# Editing a minibinder against an ArsR-type protein

The starting design is a 91-residue helical minibinder that rests mainly through its first and fourth helices on the target, an HTH arsR-type domain-containing protein from Bacillota.

Target sequence: MEIVDVLKALADETRVRILNLLHREPLCVCDLETVLRISQSNASRHVTKLKTAKLLIGEKQAQWVYYRVDEKTLEQYSFLKELLAREISNHPKCRMDVERLKKYRDSGGNCEHMVKITDD

Starting binder sequence: SPMLELIKFIALFLQPDDDTSSVHPNEEHGKLPLDQKLAILKAMRKKMRPAFKALFQKHRKRILRFYRMITRRSGRRLRRRLHRIFNRVVN

This is the structural model for those sequences.
Amino acid sequence: MEIVDVLKALADETRVRILNLLHREPLCVCDLETVLRISQSNASRHVTKLKTAKLLIGEKQAQWVYYRVDEKTLEQYSFLKELLAREISNHPKCRMDVERLKKYRDSGGNCEHMVKITDD
Amino acid sequence: SPMLELIKFIALFLQPDDDTSSVHPNEEHGKLPLDQKLAILKAMRKKMRPAFKALFQKHRKRILRFYRMITRRSGRRLRRRLHRIFNRVVN
Repeated sequence: MEIVDVLKALADETRVRILNLLHREPLCVCDLETVLRISQSNASRHVTKLKTAKLLIGEKQAQWVYYRVDEKTLEQYSFLKELLAREISNHPKCRMDVERLKKYRDSGGNCEHMVKITDD
Repeated sequence: SPMLELIKFIALFLQPDDDTSSVHPNEEHGKLPLDQKLAILKAMRKKMRPAFKALFQKHRKRILRFYRMITRRSGRRLRRRLHRIFNRVVN
């Protein structure tokens, strides 16, 4: 894995927002679709790009694939830990995404029971 | 985020001029002819350089610290490419 592939994968706002959410908890594509308010195909495309850069790991649980940040890659590239801890988590859009994830979970949302959420 | 903008800047200039696989990191241009993709990449680079230079002047210490974290994990060939890219905005 070359650092260039990681840098290219991070050069997109939507992929950064996905990483921020997945740094907090495992999510499936349907969760990402709802929380980020993007299409399933858009979310799937971005997840694939992040997986190819080895930033994500997917794990099947029943009929769903849950994704999380690959800890081996974080250990290999310490600048990623700095980026996630200080820059990404404090970004206004990323903070809004976390709030939407909380509302989604509080409303019973998950891969089997998709719920719509409102802003604010 | 100055660090994210540094990453976007680096990624944009790491693309080979003849590489059509990733013309714009944030957009899909898969239906465009090769020459249009290359023209878009060239235009984006021309616009990005002065925008990032202004950002660097504003956040010099933070960008340099983060840039050093990136380059220390890079091999010699990539480090030379990164220094060439970065020197366009430092001087």

Binder I7, F66, M69 and I70 cover a hydrophobic patch formed by target L7, L10, F79 and L83. Binder E28, R62 and R65 make salt bridges to target R45, E87 and E82, respectively.

All structures and binding effects here are computed, not measured. Each round edits the binder's best version so far, called the incumbent.

## Round 1: F66H/S74M

Binder F66 lies against target F79 and L83, while loop residue S74 grazes target I3. What follows from histidine and methionine here?

The predicted loss is large, and the starting design stays. No reliable pose emerges. A polar histidine may suit the hydrophobic patch poorly, though this round does not separate the edits.

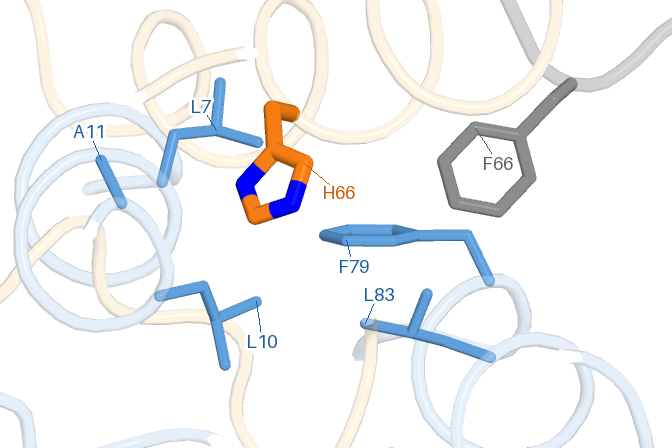
F66H is overlaid on the earlier pose near target F79 and L83, with the old side chain gray, the new one orange and target residues blue. Dashes in these pictures mark polar contacts in a single prediction; some don't hold up in repeat predictions, and the text doesn't count them.

## Round 2: R73H/L78V

Binder R73, in helix 4, brushes target I3, Q76, Y77 and S78, and binder L78, in helix 5, contacts target I3 and V4. How do two shorter side chains fare?

They are predicted to improve binding, and both carry forward. H73 hydrogen-bonds to the backbone of target Q76 and rests on target Y77. V78 retains only target V4, while binder L4 gains target L83. The compact histidine ring plausibly fits this edge better than a flexible arginine.

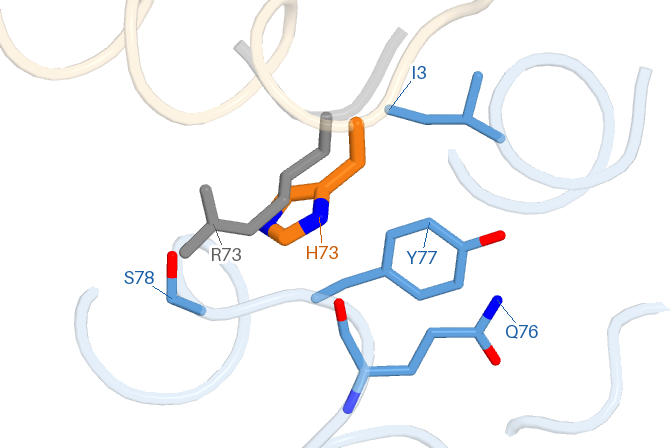
R73H is shown with target I3, Q76, Y77 and S78.

## Round 3: F66Y/L82I

Binder F66 sits on target F79 and L83, and binder L82, in helix 5, just reaches target L7. What do tyrosine and isoleucine change?

Predicted binding is about the same, so the incumbent stays. Y66 contacts and hydrogen-bonds to target E87, and I82 has no lasting partner. Binder M3 gains target E82 and L83, and binder H73 gains target F79, perhaps offsetting the packing lost at position 66.

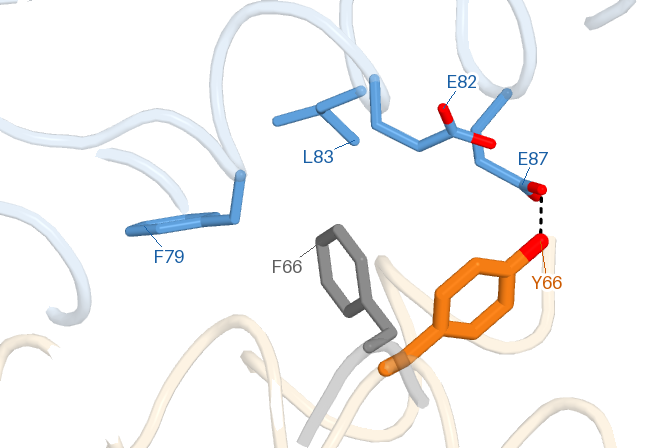
F66Y appears with target F79, E82, L83 and E87.

## Round 4: I7V/I70K/R77K

Binder I7 touches target L7, L10, A11 and L83, binder I70 touches target L7 and F79, and binder R77 has no steady partner. What happens with valine at the first site and lysines at the others?

The variant is far inferior by the score and is dropped. It cannot be placed reliably. Burying a charge at position 70 is a likely cost, and shortening I7 may add another.

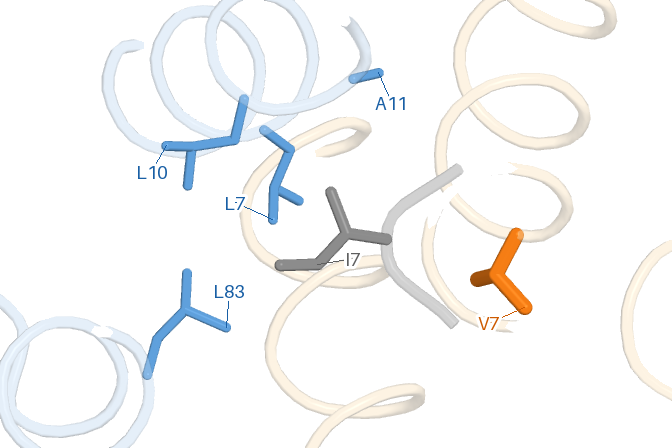
I7V is overlaid on the earlier pose beside target L7, L10, A11 and L83.

## Round 5: T71V/V78L

Binder T71, in helix 4, makes no regular contact, and binder V78 touches target V4. Does valine at 71, with leucine restored at 78, matter?

The predicted effect is neutral, and neither edit is kept. V71 remains unengaged, and L78 still meets target V4. This suggests that round 2 owed more to H73 than to V78.

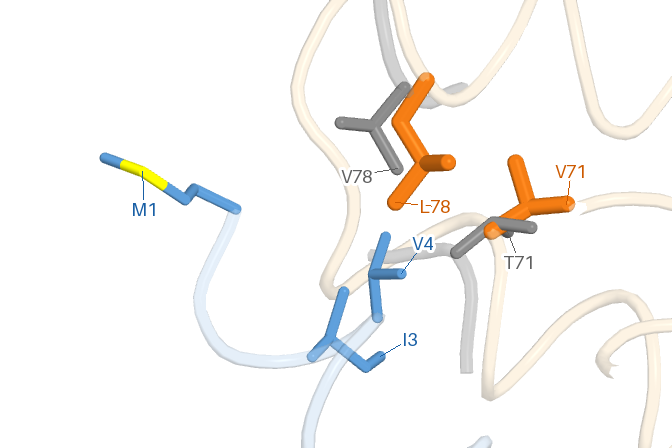
V78L and T71V are shown with target M1, I3 and V4.

## Round 6: F66Y/H73F

Binder F66 covers target F79 and L83, while binder H73 meets target Y77 and the backbone of target Q76. How does changing both rings play out?

It is predicted to impair binding severely, so the incumbent holds. Y66 again bonds to target E87, and F73 lies on target S78 and F79 without histidine's hydrogen bond. Since Y66 was tolerated in round 3, the cause may be F73 or the combination.

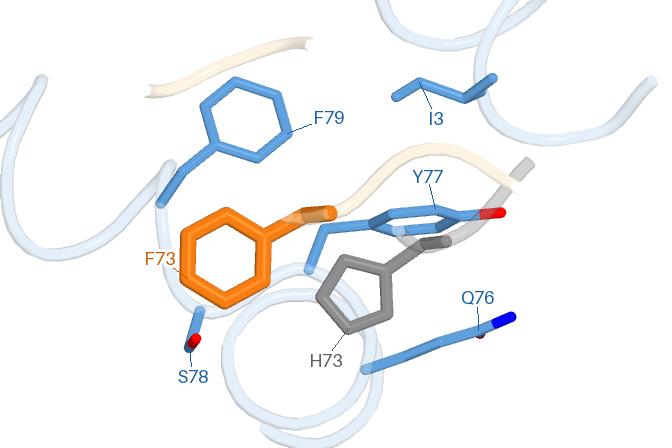
H73F appears among target I3, Q76, Y77, S78 and F79.

## Round 7: P2L/F66P

Binder P2, in helix 1, has no steady contact, whereas binder F66 touches target F79 and L83. What if the first becomes leucine and the second proline?

The predicted effect is strongly negative, and both edits are discarded. No dependable pose is found. Proline lacks both the aromatic ring and a backbone amide hydrogen, so it probably costs packing and distorts helix 4.

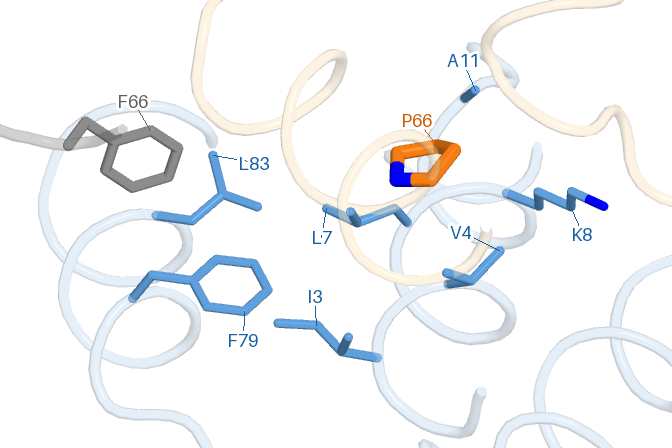
F66P is overlaid on the earlier pose near target L7, F79 and L83.

## Round 8: H24D/P25D/S74M

Binder H24 and P25, in helix 2, have no lasting contacts, and binder S74 skims target I3. What do two aspartates and a methionine bring?

They bring a large predicted gain, and all three join the incumbent. The D24 backbone hydrogen-bonds to target R45. D25 forms salt bridges with target R15 and K49, despite lying against the like-charged target D12. M74 settles on target I3.

Elsewhere, binder M3 gains target F79 and L83 and binder I10 gains target L7, while binder F66 and V78 lose target F79 and V4, respectively. Engaging the basic patch is a plausible reason for the gain, but no single edit can take the credit.

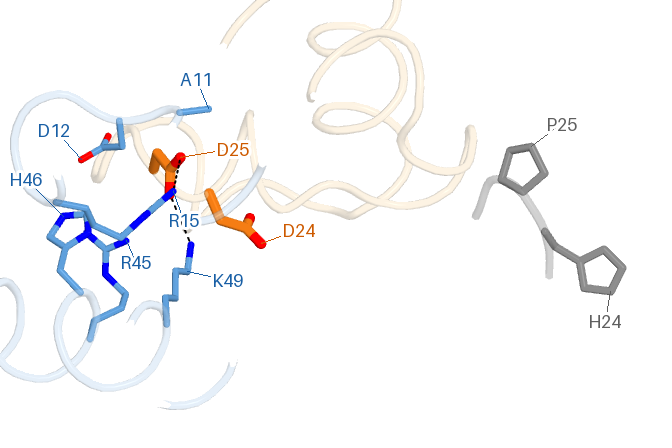
P25D and H24D are shown near target D12, R15, R45 and K49, with the old binder overlaid on the new pose.

## Round 9: I70R/R72Y/M74L

Binder I70 rests on target L7 and F79, binder R72 grazes target S78, and binder M74 contacts target I3. How do arginine, tyrosine and leucine compare?

They are far inferior by the score and are not retained. The variant has no trustworthy pose. As in round 4, a charge facing hydrophobic target residues from position 70 is the leading suspect.

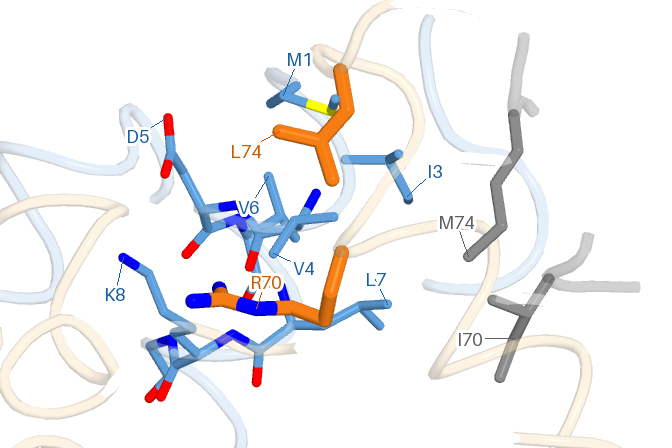
I70R and M74L are overlaid on the earlier pose beside target I3, V4 and L7.

## Round 10: T71A/N91Q

Neither binder T71 nor the terminal N91 touches the target consistently. What is the effect of alanine and glutamine?

Predicted binding hardly moves, and the incumbent remains. The new residues also lack steady contacts, which probably explains the indifference.

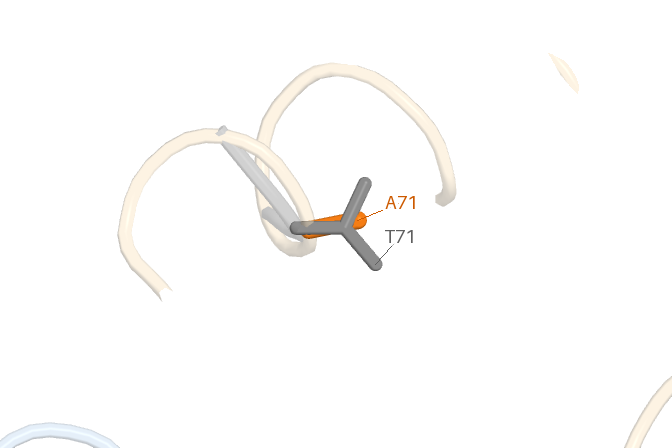
T71A is shown with no target residue near enough to draw.

## Round 11: L4V/A11I/L14F

Along binder helix 1, L4 touches target V16 and L83, A11 touches target L7 and K8, and L14 touches target V4. What comes of shrinking the first and enlarging the other two?

The result is a predicted loss, and the edits are dropped. Binder V4 keeps only target V16, I11 keeps alanine's partners, and F14 has no stable contact. Binder M3, I7 and I10 lose target F79, L83 and L7, respectively. Binder I7, Q15 and D25 gain contacts elsewhere, but these apparently do not repay the poorer hydrophobic fit.

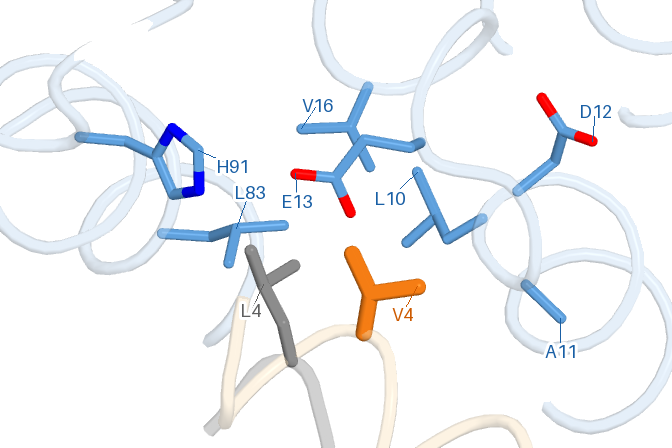
L4V appears with target residues including L10, V16 and L83.

## Round 12: K8R/G30L

Binder K8, in helix 1, lies against target A11, and binder G30, in a loop, has no regular partner. How do arginine and leucine perform?

The predicted effect is positive, and both are adopted. R8 preserves the contact with target A11, while L30 leans on target R45. Leucine may be using the nonpolar stretch of that arginine, although R8 could also contribute.

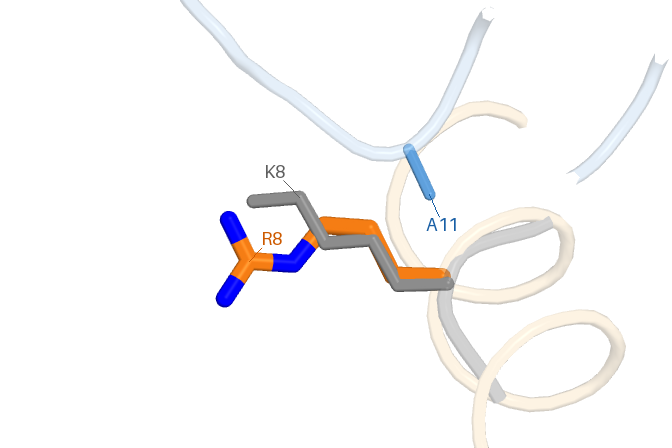
K8R is shown beside target A11.

## Round 13: Q15E/D25L

Binder Q15, in a loop, brushes target K8, and binder D25 sits by target D12 while pairing with target R15 and K49. What if position 15 gains a negative charge and position 25 loses one?

This is predicted to impair binding, so the incumbent stands. E15 still only brushes target K8. L25 touches target D12 but makes no salt bridges, and binder L14 and E27 lose target V4 and N42. The bridges seem worth more than relief from the nearby like charge.

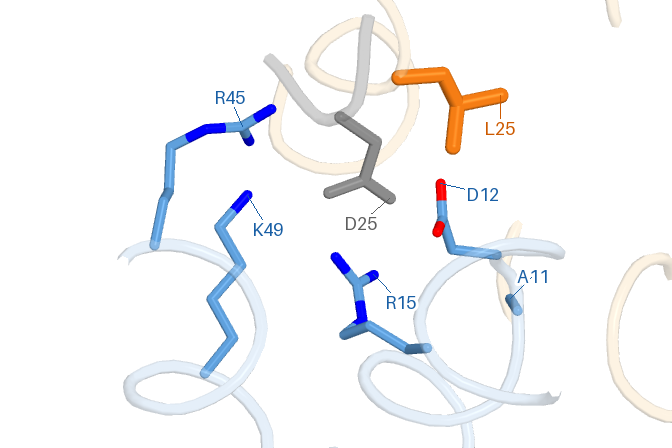
D25L appears with target D12, R15, R45 and K49.

## Round 14: A54K/R62E

Binder A54, in helix 3, has no steady contact, while binder R62 forms a salt bridge with target E87. What does adding a lysine and reversing the charge at 62 do?

The variant is about level by the score and is not adopted. K54 finds no partner, and E62 sits near the like-charged target E87. The contacts do not explain why this costs so little.

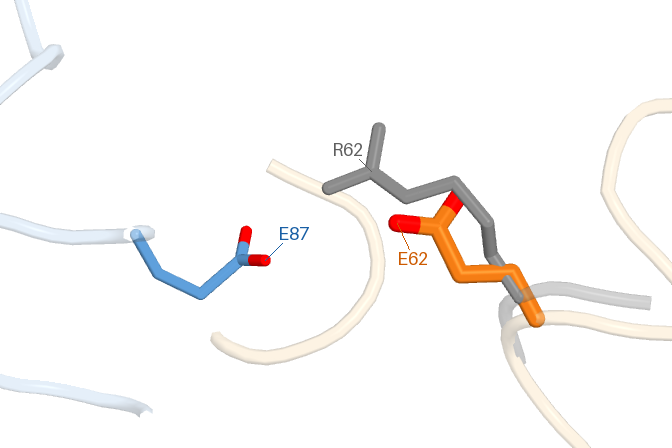
R62E is shown with target E87.

## Round 15: I10M/D24Q/I70K

Binder I10 touches target L7, the binder's D24 backbone bonds to target R45, and binder I70 meets target L7 and F79. Where do methionine, glutamine and lysine leave the design?

A large predicted loss keeps the incumbent in place. No convincing pose forms. Every variant with a positive charge at 70 has behaved this way, which implicates that charge, though it never appears alone.

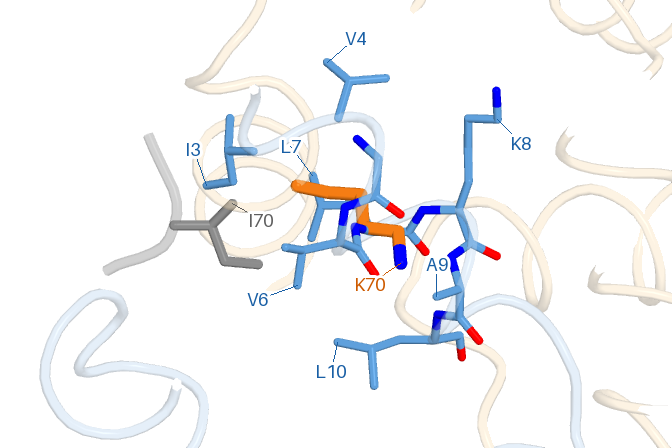
I70K is overlaid on the earlier pose near target I3, L7 and L10.

## Round 16: S21Y/I70V

Binder S21, in helix 2, lightly touches target K8 and K49, and binder I70 contacts target L7 and F79. What about tyrosine and valine?

The pair is inferior by the score and is set aside. V70 keeps both partners, while Y21 has no steady one. Binder D24 loses its bond to target R45, binder E27 leaves target N42, and binder H73 loses a bond to the backbone of target S78. Either edit might shift how the binder sits.

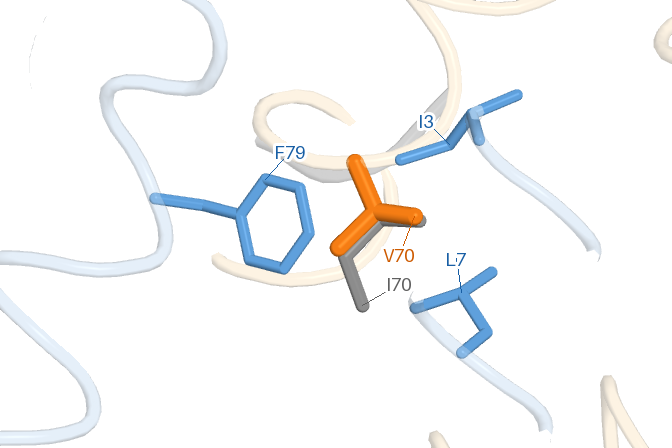
I70V appears with target I3, L7 and F79.

## Round 17: R45K/H73F

The binder's own R45, in helix 3, makes no lasting contact. Binder H73 now touches target I3, Y77 and F79 and hydrogen-bonds to target S78. How do lysine and phenylalanine fare here?

Predicted binding is essentially unchanged, and the incumbent stays. K45 remains unengaged, and F73 keeps the packing without the hydrogen bonds. Ring packing may therefore suffice here, and the loss in round 6 probably depended on Y66 or that earlier background.

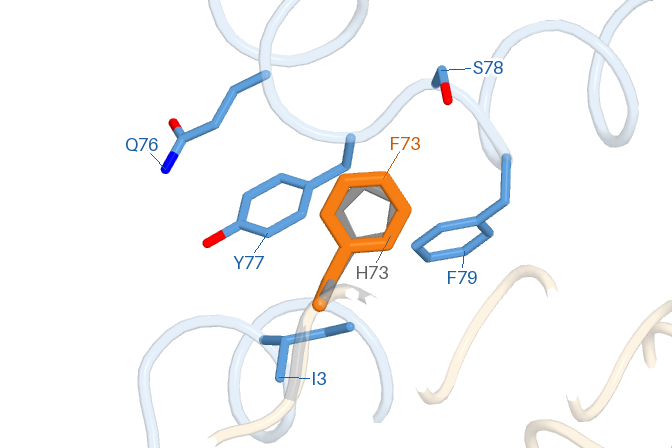
H73F is shown with target I3, Y77, S78 and F79.

## Round 18: D24V/D25I

Binder D24 bonds through its backbone to target R45, and binder D25 bridges target R15 and K49 beside target D12. What happens when both become branched and nonpolar?

The predicted effect is negative, and neither edit is kept. Both positions lose steady contact, and binder L14, E27 and L30 let go of target V4, N42 and R45, respectively. The aspartates likely help hold this region against the basic patch.

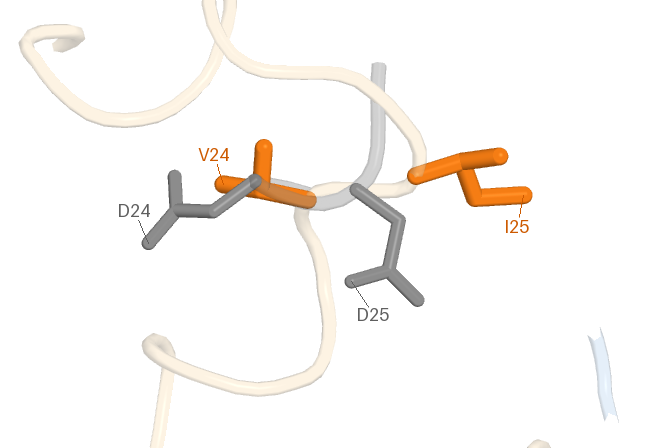
D25I and D24V are shown with the old binder overlaid on the new pose and no target residue near enough to draw.

## The resulting design

The best design carries K8R/H24D/P25D/G30L/R73H/S74M/L78V, from rounds 2, 8 and 12. It is far superior to the start by the score, and its interface is predicted with confidence.

Final binder sequence: SPMLELIRFIALFLQPDDDTSSVDDNEEHLKLPLDQKLAILKAMRKKMRPAFKALFQKHRKRILRFYRMITRHMGRRVRRRLHRIFNRVVN

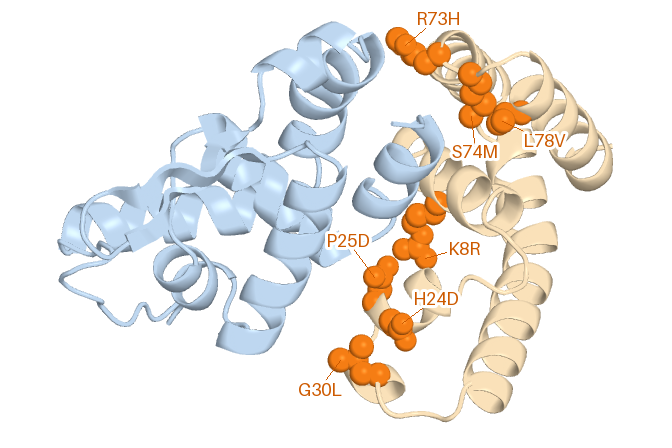
The whole final complex shows the target in pale blue, the binder in pale orange and the side chains that differ from the start as orange spheres.

## What this target wants

The predictions favor well-fitted nonpolar side chains at binder positions 3, 4, 7, 10, 69 and 70, covering target L7, L10, V16, F79 and L83. Isoleucine fares best of the residues tried at 70. The favored designs also have phenylalanine at 66, a ring at 73 and methionine at 74, the last two against target I3.

At the basic patch, the predictions favor aspartates at binder 24 and 25, with the latter bridging target R15 and K49, and leucine at 30 against target R45. Binder positions 54, 71 and 91 appear tolerant, and the salt bridge from 62 seems dispensable.

Because the edits came in groups, the cautions are inferences: avoid positive charge at binder 70, proline or histidine at 66, the F66Y/H73F pairing, nonpolar replacements for D25, and resizing several helix 1 contacts at once.